# A nanobody against a ferric siderophore reductase domain protein

The binder covers a surface built mostly from helices and loops, where aromatic side chains lie among arginines, a lysine and a few acidic residues. This surface belongs to a ferric siderophore reductase C-terminal domain-containing protein from Vibrionaceae. All structures and binding outcomes here come from computational prediction, with no assay behind them.

Target sequence: MSTDPFFEHLFDYSKQVTPYLSGSIAPMPEEFSNEYFLHIDYPCSQNIQQLYKSIERAHPEAGSAYWLTRTWDLLCWQPVYVSFISIYALHGLPNVAHIRQEIQSQFVAGYSFDSTDHIHASEAELIEKAGKQLQQLFAFFREEMSQWTRIRPGFTNHLFADGILGCLVKLSNFAPQMPNAYLIEQASLWLSACNLSEKHLNGLSVNEESGDLTLVRTSCCLVYKCDGRELCLDCPRHPENKR

Starting nanobody (VHH) sequence: QVQLVESGGGLVQAGGSLRLSCAASGNNGNFTKWGWYRQTPGSQRELVATIARSRTKSAGNTNYVDSVKGRFTISGDNAKNTVYLQMSSLKPEDTAVYYCNLELIFDPRDPNNNYWGQGTQVTVSS

This is the structural model for those sequences.
Amino acid sequence: MSTDPFFEHLFDYSKQVTPYLSGSIAPMPEEFSNEYFLHIDYPCSQNIQQLYKSIERAHPEAGSAYWLTRTWDLLCWQPVYVSFISIYALHGLPNVAHIRQEIQSQFVAGYSFDSTDHIHASEAELIEKAGKQLQQLFAFFREEMSQWTRIRPGFTNHLFADGILGCLVKLSNFAPQMPNAYLIEQASLWLSACNLSEKHLNGLSVNEESGDLTLVRTSCCLVYKCDGRELCLDCPRHPENKR
Amino acid sequence: QVQLVESGGGLVQAGGSLRLSCAASGNNGNFTKWGWYRQTPGSQRELVATIARSRTKSAGNTNYVDSVKGRFTISGDNAKNTVYLQMSSLKPEDTAVYYCNLELIFDPRDPNNNYWGQGTQVTVSS
Repeated sequence: MSTDPFFEHLFDYSKQVTPYLSGSIAPMPEEFSNEYFLHIDYPCSQNIQQLYKSIERAHPEAGSAYWLTRTWDLLCWQPVYVSFISIYALHGLPNVAHIRQEIQSQFVAGYSFDSTDHIHASEAELIEKAGKQLQQLFAFFREEMSQWTRIRPGFTNHLFADGILGCLVKLSNFAPQMPNAYLIEQASLWLSACNLSEKHLNGLSVNEESGDLTLVRTSCCLVYKCDGRELCLDCPRHPENKR
Repeated sequence: QVQLVESGGGLVQAGGSLRLSCAASGNNGNFTKWGWYRQTPGSQRELVATIARSRTKSAGNTNYVDSVKGRFTISGDNAKNTVYLQMSSLKPEDTAVYYCNLELIFDPRDPNNNYWGQGTQVTVSS
């Protein structure tokens, strides 16, 4: 019961992907909630605003577009990564919409589930269910942030698509036996499941010289606005990626 | 803070060999792939070779641009947190500054997921 093989493997694979993706099964705390976490059933508007302000304090020179983009990406990365690991490594899916995420002083890392509920299904069915759960969770984050900032679905959907497609590129590096054609088909399935425009597929391509699957993001991460930073290789503003 | 330090560049005659090294620190084993890139004055930085991290301890997948296939070999040593580029049968057109690149999986502490070394000059005389 408390030691579920699916979740044991999920947590082990998570740490193999990155040590920052640390998961556990843990009950929700009965005390409230002034603790620094994110969960769809708990108001977190102030927690997110505090994270945003900590990013502003760290890089006051970078501007509000950067602070907002960085905040959003920090809220969203663990649900996307957990979904990908669950589906592609474990052929299952937990209730990702109910993921608990730990807020650190300037970032988000660490996650938990308060239940061992999960499903196994066909890959396409798992992607469809994950897309719906991610949409639900990210709509919740957007509603919470809207209490103190203007945040539009178009802006967040571009970052959502970039996150999904970015994880497909990472998957190609970890599982080189998956052909590029398969991964591009998976991209179409994910965009549909997340109710995102198929035009985001235009950012994916196979590098003709290396054979690598690559992504040019729809939205710039804006990290170059921080002192001492450069444009990311997948940034649409990068000279090699301009059209 | 992630740092990359290249070494092994220099002057060599056409047909000769060099071995470039790049050692990383501060990434805590958190990466998806290494890359070697090169740049000549007035040109954009171009890909030379990549090697992916292997989950199974076998060598990761490698990719090369056509102009270096059969002459260059990329390899990694995870225990030393280091990537190498063995260059042989060098040609004058291989003359460039060579940069190593480390792509992180995702670092929630720092939005910069790609790190670059300072570069090492390779000059191939005819």

Residues are numbered sequentially along each chain, without an antibody numbering scheme. Each design is made from the running best and compared with it, beginning with the starting nanobody. Replacements are always in the binder.

## CDR3 and the target's aromatic patch

The first design changes Asp110 to Pro in CDR3, and predicted affinity decreases sharply. Asp110 forms a salt bridge with target Arg229, whereas the variant has no reliable binding pose. Proline removes the negative charge and the backbone NH while restricting the loop, and any of these could be responsible.

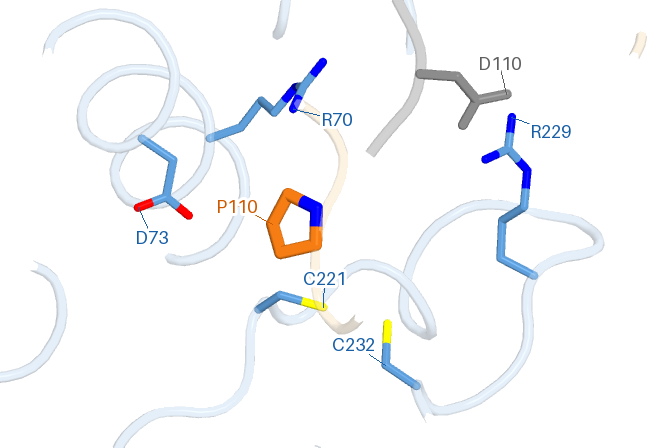
Asp110 to Pro, laid onto the earlier pose near target Arg70, Asp73 and Arg229, with the old side chain gray, the new one orange and target residues blue. These views use one predicted model apiece and draw its polar contacts as dashes; the text counts only contacts that most of the models share.

Ile105 to Val, also in CDR3, is inferior by the score. Isoleucine rests against target Val17, Tyr81, Lys170 and Phe174, and its backbone hydrogen-bonds to Tyr81. Valine keeps no consistent contact with the target. It is only one carbon smaller, so such a complete loss suggests that the loop settles differently in this design.

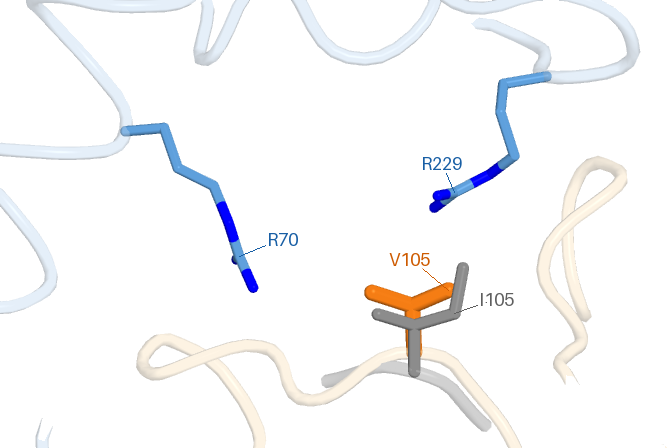
Ile105 to Val, with the old binder laid onto the new pose and target Arg70 and Arg229 drawn.

Changing Pro108 to Val is computed to be strongly unfavorable. This CDR3 proline sits against target Tyr20, Trp77, Phe107 and Ala109, with a backbone hydrogen bond to Arg70. With valine, the model cannot place the binder with confidence. Both residues are small and nonpolar, so hydrophobicity alone appears insufficient here.

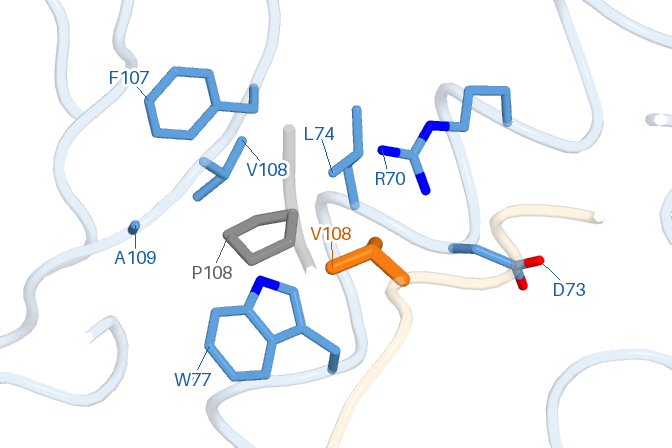
Pro108 to Val on the earlier pose, among target Arg70, Leu74, Trp77 and Phe107.

With Phe106 to Tyr, predicted affinity decreases greatly. The CDR3 phenylalanine lies against the rings of target Trp77 and Tyr81, and no dependable pose emerges for tyrosine. A buried hydroxyl needs both room and a hydrogen-bond partner, and this site may lack one or the other.

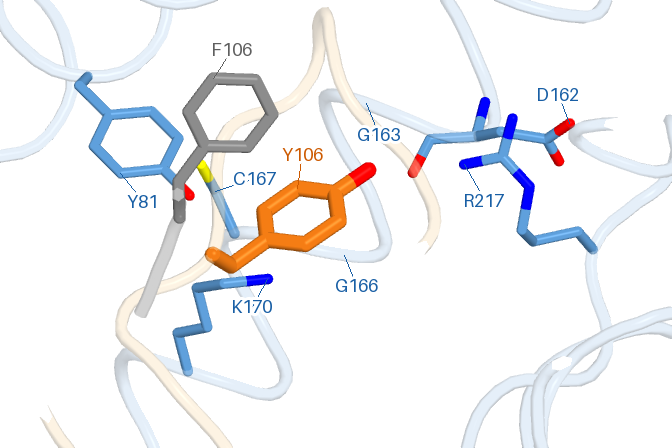
Phe106 to Tyr on the earlier pose, near target Tyr81, Asp162, Cys167 and Lys170.

## CDR1, CDR2 and the neighboring CDR3 contacts

The next design combines Asn28 to Leu in CDR1 with Asn112 to Gln in CDR3, and it is far inferior by the score. Asn28 only grazes target Pro19 and Tyr20, as Asn112 does target Val223 and Arg229, yet the variant's placement becomes uncertain. Such light contacts do not explain the result, and neither replacement can be singled out.

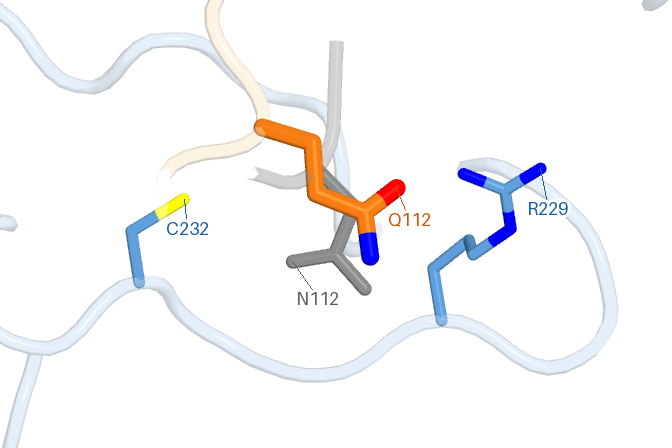
Asn112 to Gln on the earlier pose, beside target Arg229 and Cys232.

Gly29 to His in CDR1, together with Arg109 to Asn in CDR3, is computed to be very unfavorable. Gly29 has no lasting target contact, while Arg109 hydrogen-bonds to target Tyr20 and leans on Tyr20 and Phe107. The pair yields no trustworthy pose. Histidine could disfavor a backbone shape that glycine allows, or the shorter asparagine could give up useful packing; this design cannot separate the two.

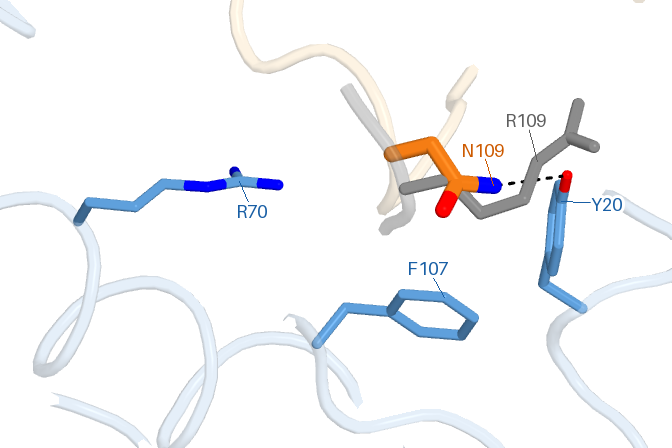
Arg109 to Asn, with target Tyr20, Arg70 and Phe107.

Predicted affinity decreases steeply with Phe106 to Leu. The contacts with target Trp77 and Tyr81 give way to an unresolved binding mode. Leucine is hydrophobic but smaller and not flat. Taken with the tyrosine result, this suggests that the site selects for the shape of an unsubstituted phenyl ring.

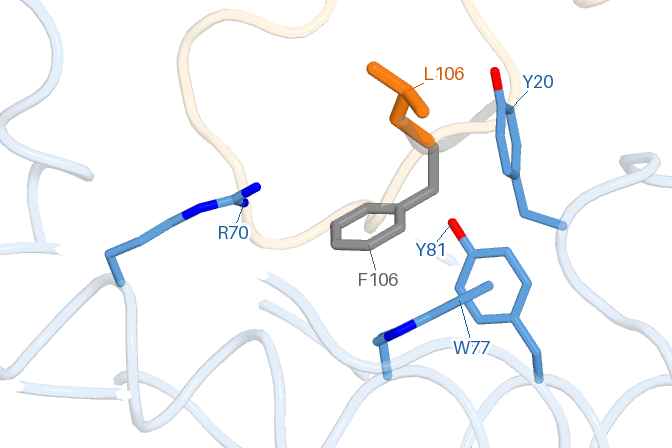
Phe106 to Leu on the earlier pose, with target Tyr20, Arg70, Trp77 and Tyr81.

Asn30 to Lys in CDR1 proves far inferior by the score. Asparagine lightly brushes the target stretch from Val17 to Tyr20, and the lysine variant cannot be positioned reliably. A long, charged side chain may fit poorly against this uncharged stretch, although the old contacts are too slight to establish that.

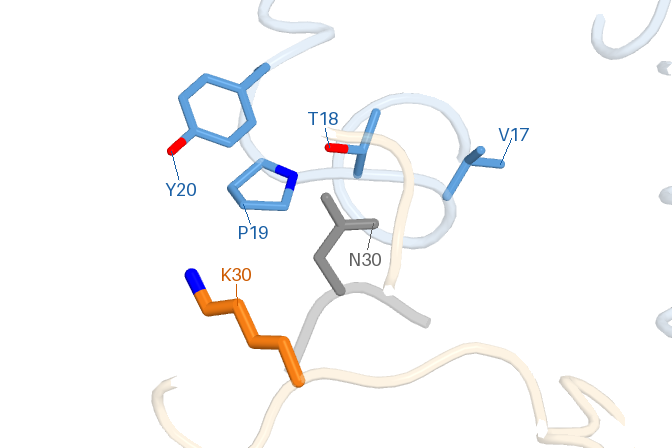
Asn30 to Lys, alongside target Val17, Thr18, Pro19 and Tyr20.

Pairing Arg55 to Lys in CDR2 with Phe106 to Trp is computed to be highly unfavorable. Arg55 lies on target Tyr13 and Phe174, and Phe106 on target Trp77 and Tyr81; the variant has no convincing pose. Lysine lacks arginine's flat guanidinium group, and tryptophan is bulkier than phenylalanine. Crowding at 106 would agree with a shape-selective site, but the lysine may also contribute.

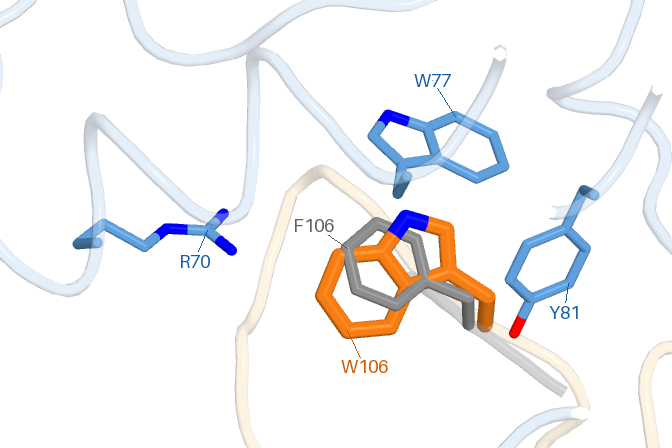
Phe106 to Trp, near target Arg70, Trp77 and Tyr81.

## The CDR3 turn beside target Arg70

When the replacement is Pro108 to Lys, predicted affinity decreases by a wide margin. Proline's fit against target Tyr20, Trp77, Phe107 and Ala109 is lost along with any well-defined pose. Lysine would bring a flexible, positive side chain into a mostly nonpolar site next to target Arg70, a plausible mismatch.

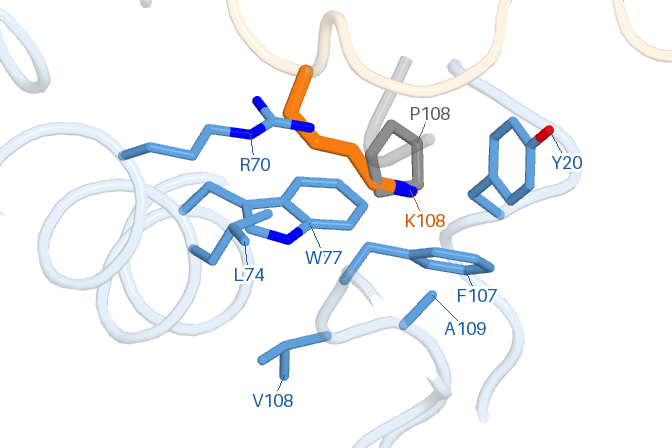
Pro108 to Lys, surrounded by target Tyr20, Arg70, Leu74, Trp77 and Phe107.

Pro108 to Gly is much inferior by the score. Glycine has no side chain to offer the same target rings, and the binder's position is again uncertain. Since valine, lysine and glycine fare alike, the likeliest common cause is loss of the proline ring, which both supplies compact packing and constrains the backbone.

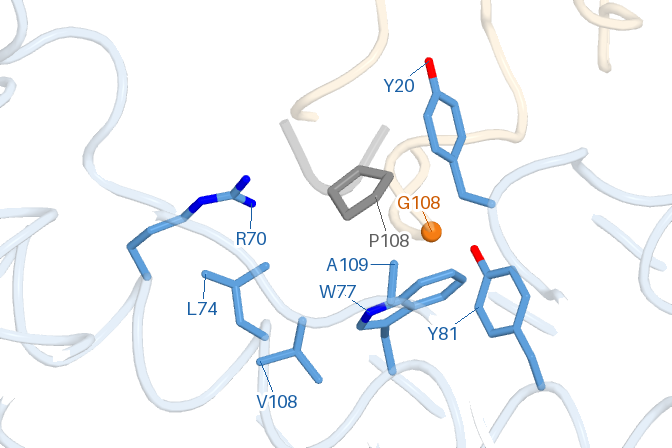
Pro108 to Gly on the earlier pose, with target Tyr20, Arg70, Trp77 and Tyr81.

With Arg109 to Asn and Pro111 to Gly, both in CDR3, predicted affinity increases greatly, and this design becomes the running best. Asn109 keeps a hydrogen bond to target Tyr20 but gives up arginine's packing on Tyr20 and Phe107. Gly111 only skims target Tyr66, Arg70 and Val223, against which proline was packed. Elsewhere, binder Asn30 gains packing and a hydrogen bond with target Thr18, and binder Thr32 gains a hydrogen bond to target Asn173. Binder Pro108 loses contact with target Trp77.

The replaced residues touch the target less, so the benefit may come from a more flexible CDR3 letting the binder reseat, or from removing a positive charge near target Arg70. Neither replacement is tested alone. Asn109 is evidently tolerable here, which casts some suspicion on His29 in the earlier pairing.

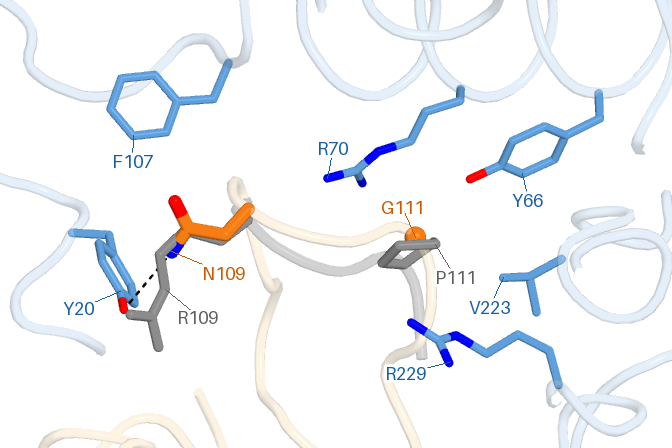
Arg109 to Asn and Pro111 to Gly, with target Tyr20, Tyr66, Arg70, Phe107 and Val223.

## CDR2 and CDR3 around target Lys170 and Phe174

Thr56 to Ile in CDR2 is computed to be favorable and joins Asn109 and Gly111 in the running best. Threonine makes no persistent contact, while isoleucine just reaches target Phe174. Binder Phe106 gains packing on target Tyr20 and Phe107, and binder Thr32 trades its hydrogen bond to target Asn173 for packing. In CDR2, Arg53 loses a hydrogen bond to the backbone of target Val17, and Arg55 leaves target Phe174. A nonpolar side chain suits an aromatic neighbor, but the touch is so light that the wider rearrangement may matter more.

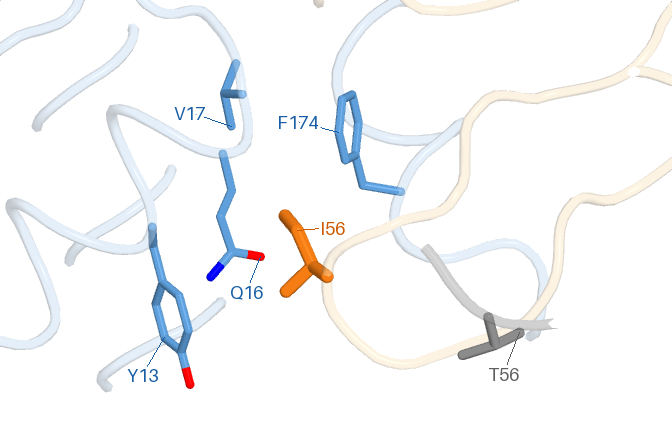
Thr56 to Ile, with the old binder laid onto the new pose near target Tyr13, Gln16, Val17 and Phe174.

Ser58 to Tyr in CDR2, combined with Ile105 to Thr, leaves predicted affinity about unchanged, and neither is carried forward. Tyr58 reaches target Pro176, where serine had no regular partner. Thr105 retains isoleucine's packing on target Val17 and Thr18 and its backbone hydrogen bond to Lys170. It loses target Tyr81 and Phe174 but adds a hydrogen bond to the backbone of Val17. Binder Thr32 and Lys33 also pick up target Phe174 and Asn173, respectively.

Gains and losses may cancel. Threonine is about the size of valine, so a smaller residue at 105 does not always lose contact; its hydroxyl, the accompanying tyrosine or the changed background could make the difference.

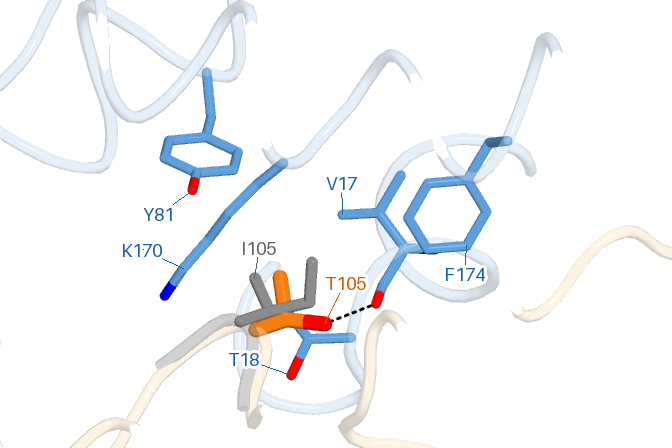
Ile105 to Thr, with target Val17, Thr18, Tyr81, Lys170 and Phe174.

Leu104 to Phe in CDR3 is inferior by the score, so leucine stays. Either residue meets the target only through a backbone hydrogen bond to Lys170, but contacts shift further along the loop. Binder Phe106 exchanges target Tyr20 and Phe107 for Asp73, and binder Pro108 gains target Ala109. Binder Asn109 swaps a backbone hydrogen bond to target His59 for a hydrogen bond to Tyr20. The larger side chain probably acts indirectly, reshaping CDR3 and drawing Phe106 away from aromatic partners.

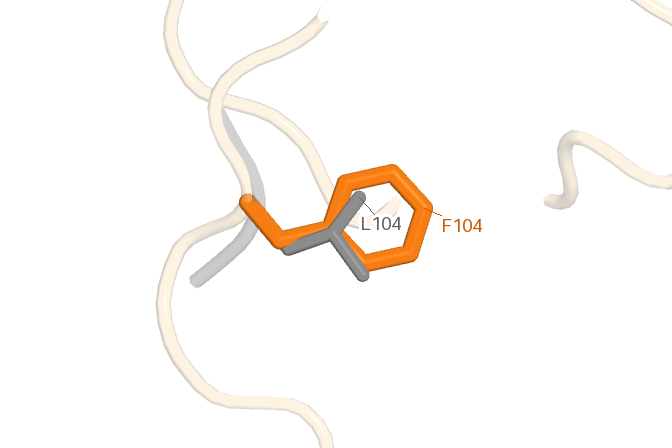
Leu104 to Phe, with no target residue close enough to be drawn.

## The whole interface

The best design overall carries Thr56 to Ile, Arg109 to Asn and Pro111 to Gly. It is far superior to the starting nanobody by the score, and its interface is predicted with confidence.

Final sequence: QVQLVESGGGLVQAGGSLRLSCAASGNNGNFTKWGWYRQTPGSQRELVATIARSRIKSAGNTNYVDSVKGRFTISGDNAKNTVYLQMSSLKPEDTAVYYCNLELIFDPNDGNNNYWGQGTQVTVSS

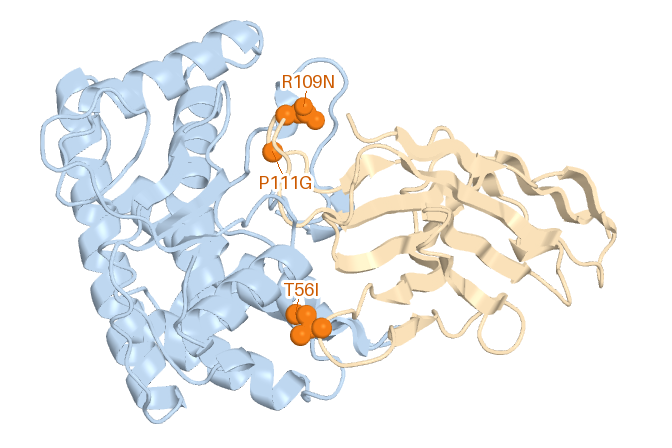
The final complex, with the target pale blue, the binder pale orange and the side chains that differ from the start as orange spheres.

The predictions favor a CDR3 that presents compact nonpolar groups to the target's aromatic patch. Binder position 106 prefers phenylalanine, finally seated against target Tyr20, Leu74, Trp77 and Phe107. Position 108 prefers proline, which packs on target Tyr20 and Phe107 while its backbone bonds to Arg70. Isoleucine at 105 spans target Val17, Thr18, Tyr81 and Phe174, though threonine holds level when paired with Tyr58.

Polar contacts surround this core. Binder Asp110 pairs with target Arg229, binder Asn30 hydrogen-bonds to target Thr18, and the binder backbone at 104 and 105 engages target Lys170. The framework adds contacts untested by replacement, including Arg45 with target Glu230, Asn63 with target Asp212 and Trp116 with target Leu233.

The predictions also favor asparagine at 109 together with glycine at 111, and isoleucine at 56. They argue against replacing Phe106 or Pro108, even with similar residues, and against proline at 110, lysine at 30, valine at 105 and phenylalanine at 104.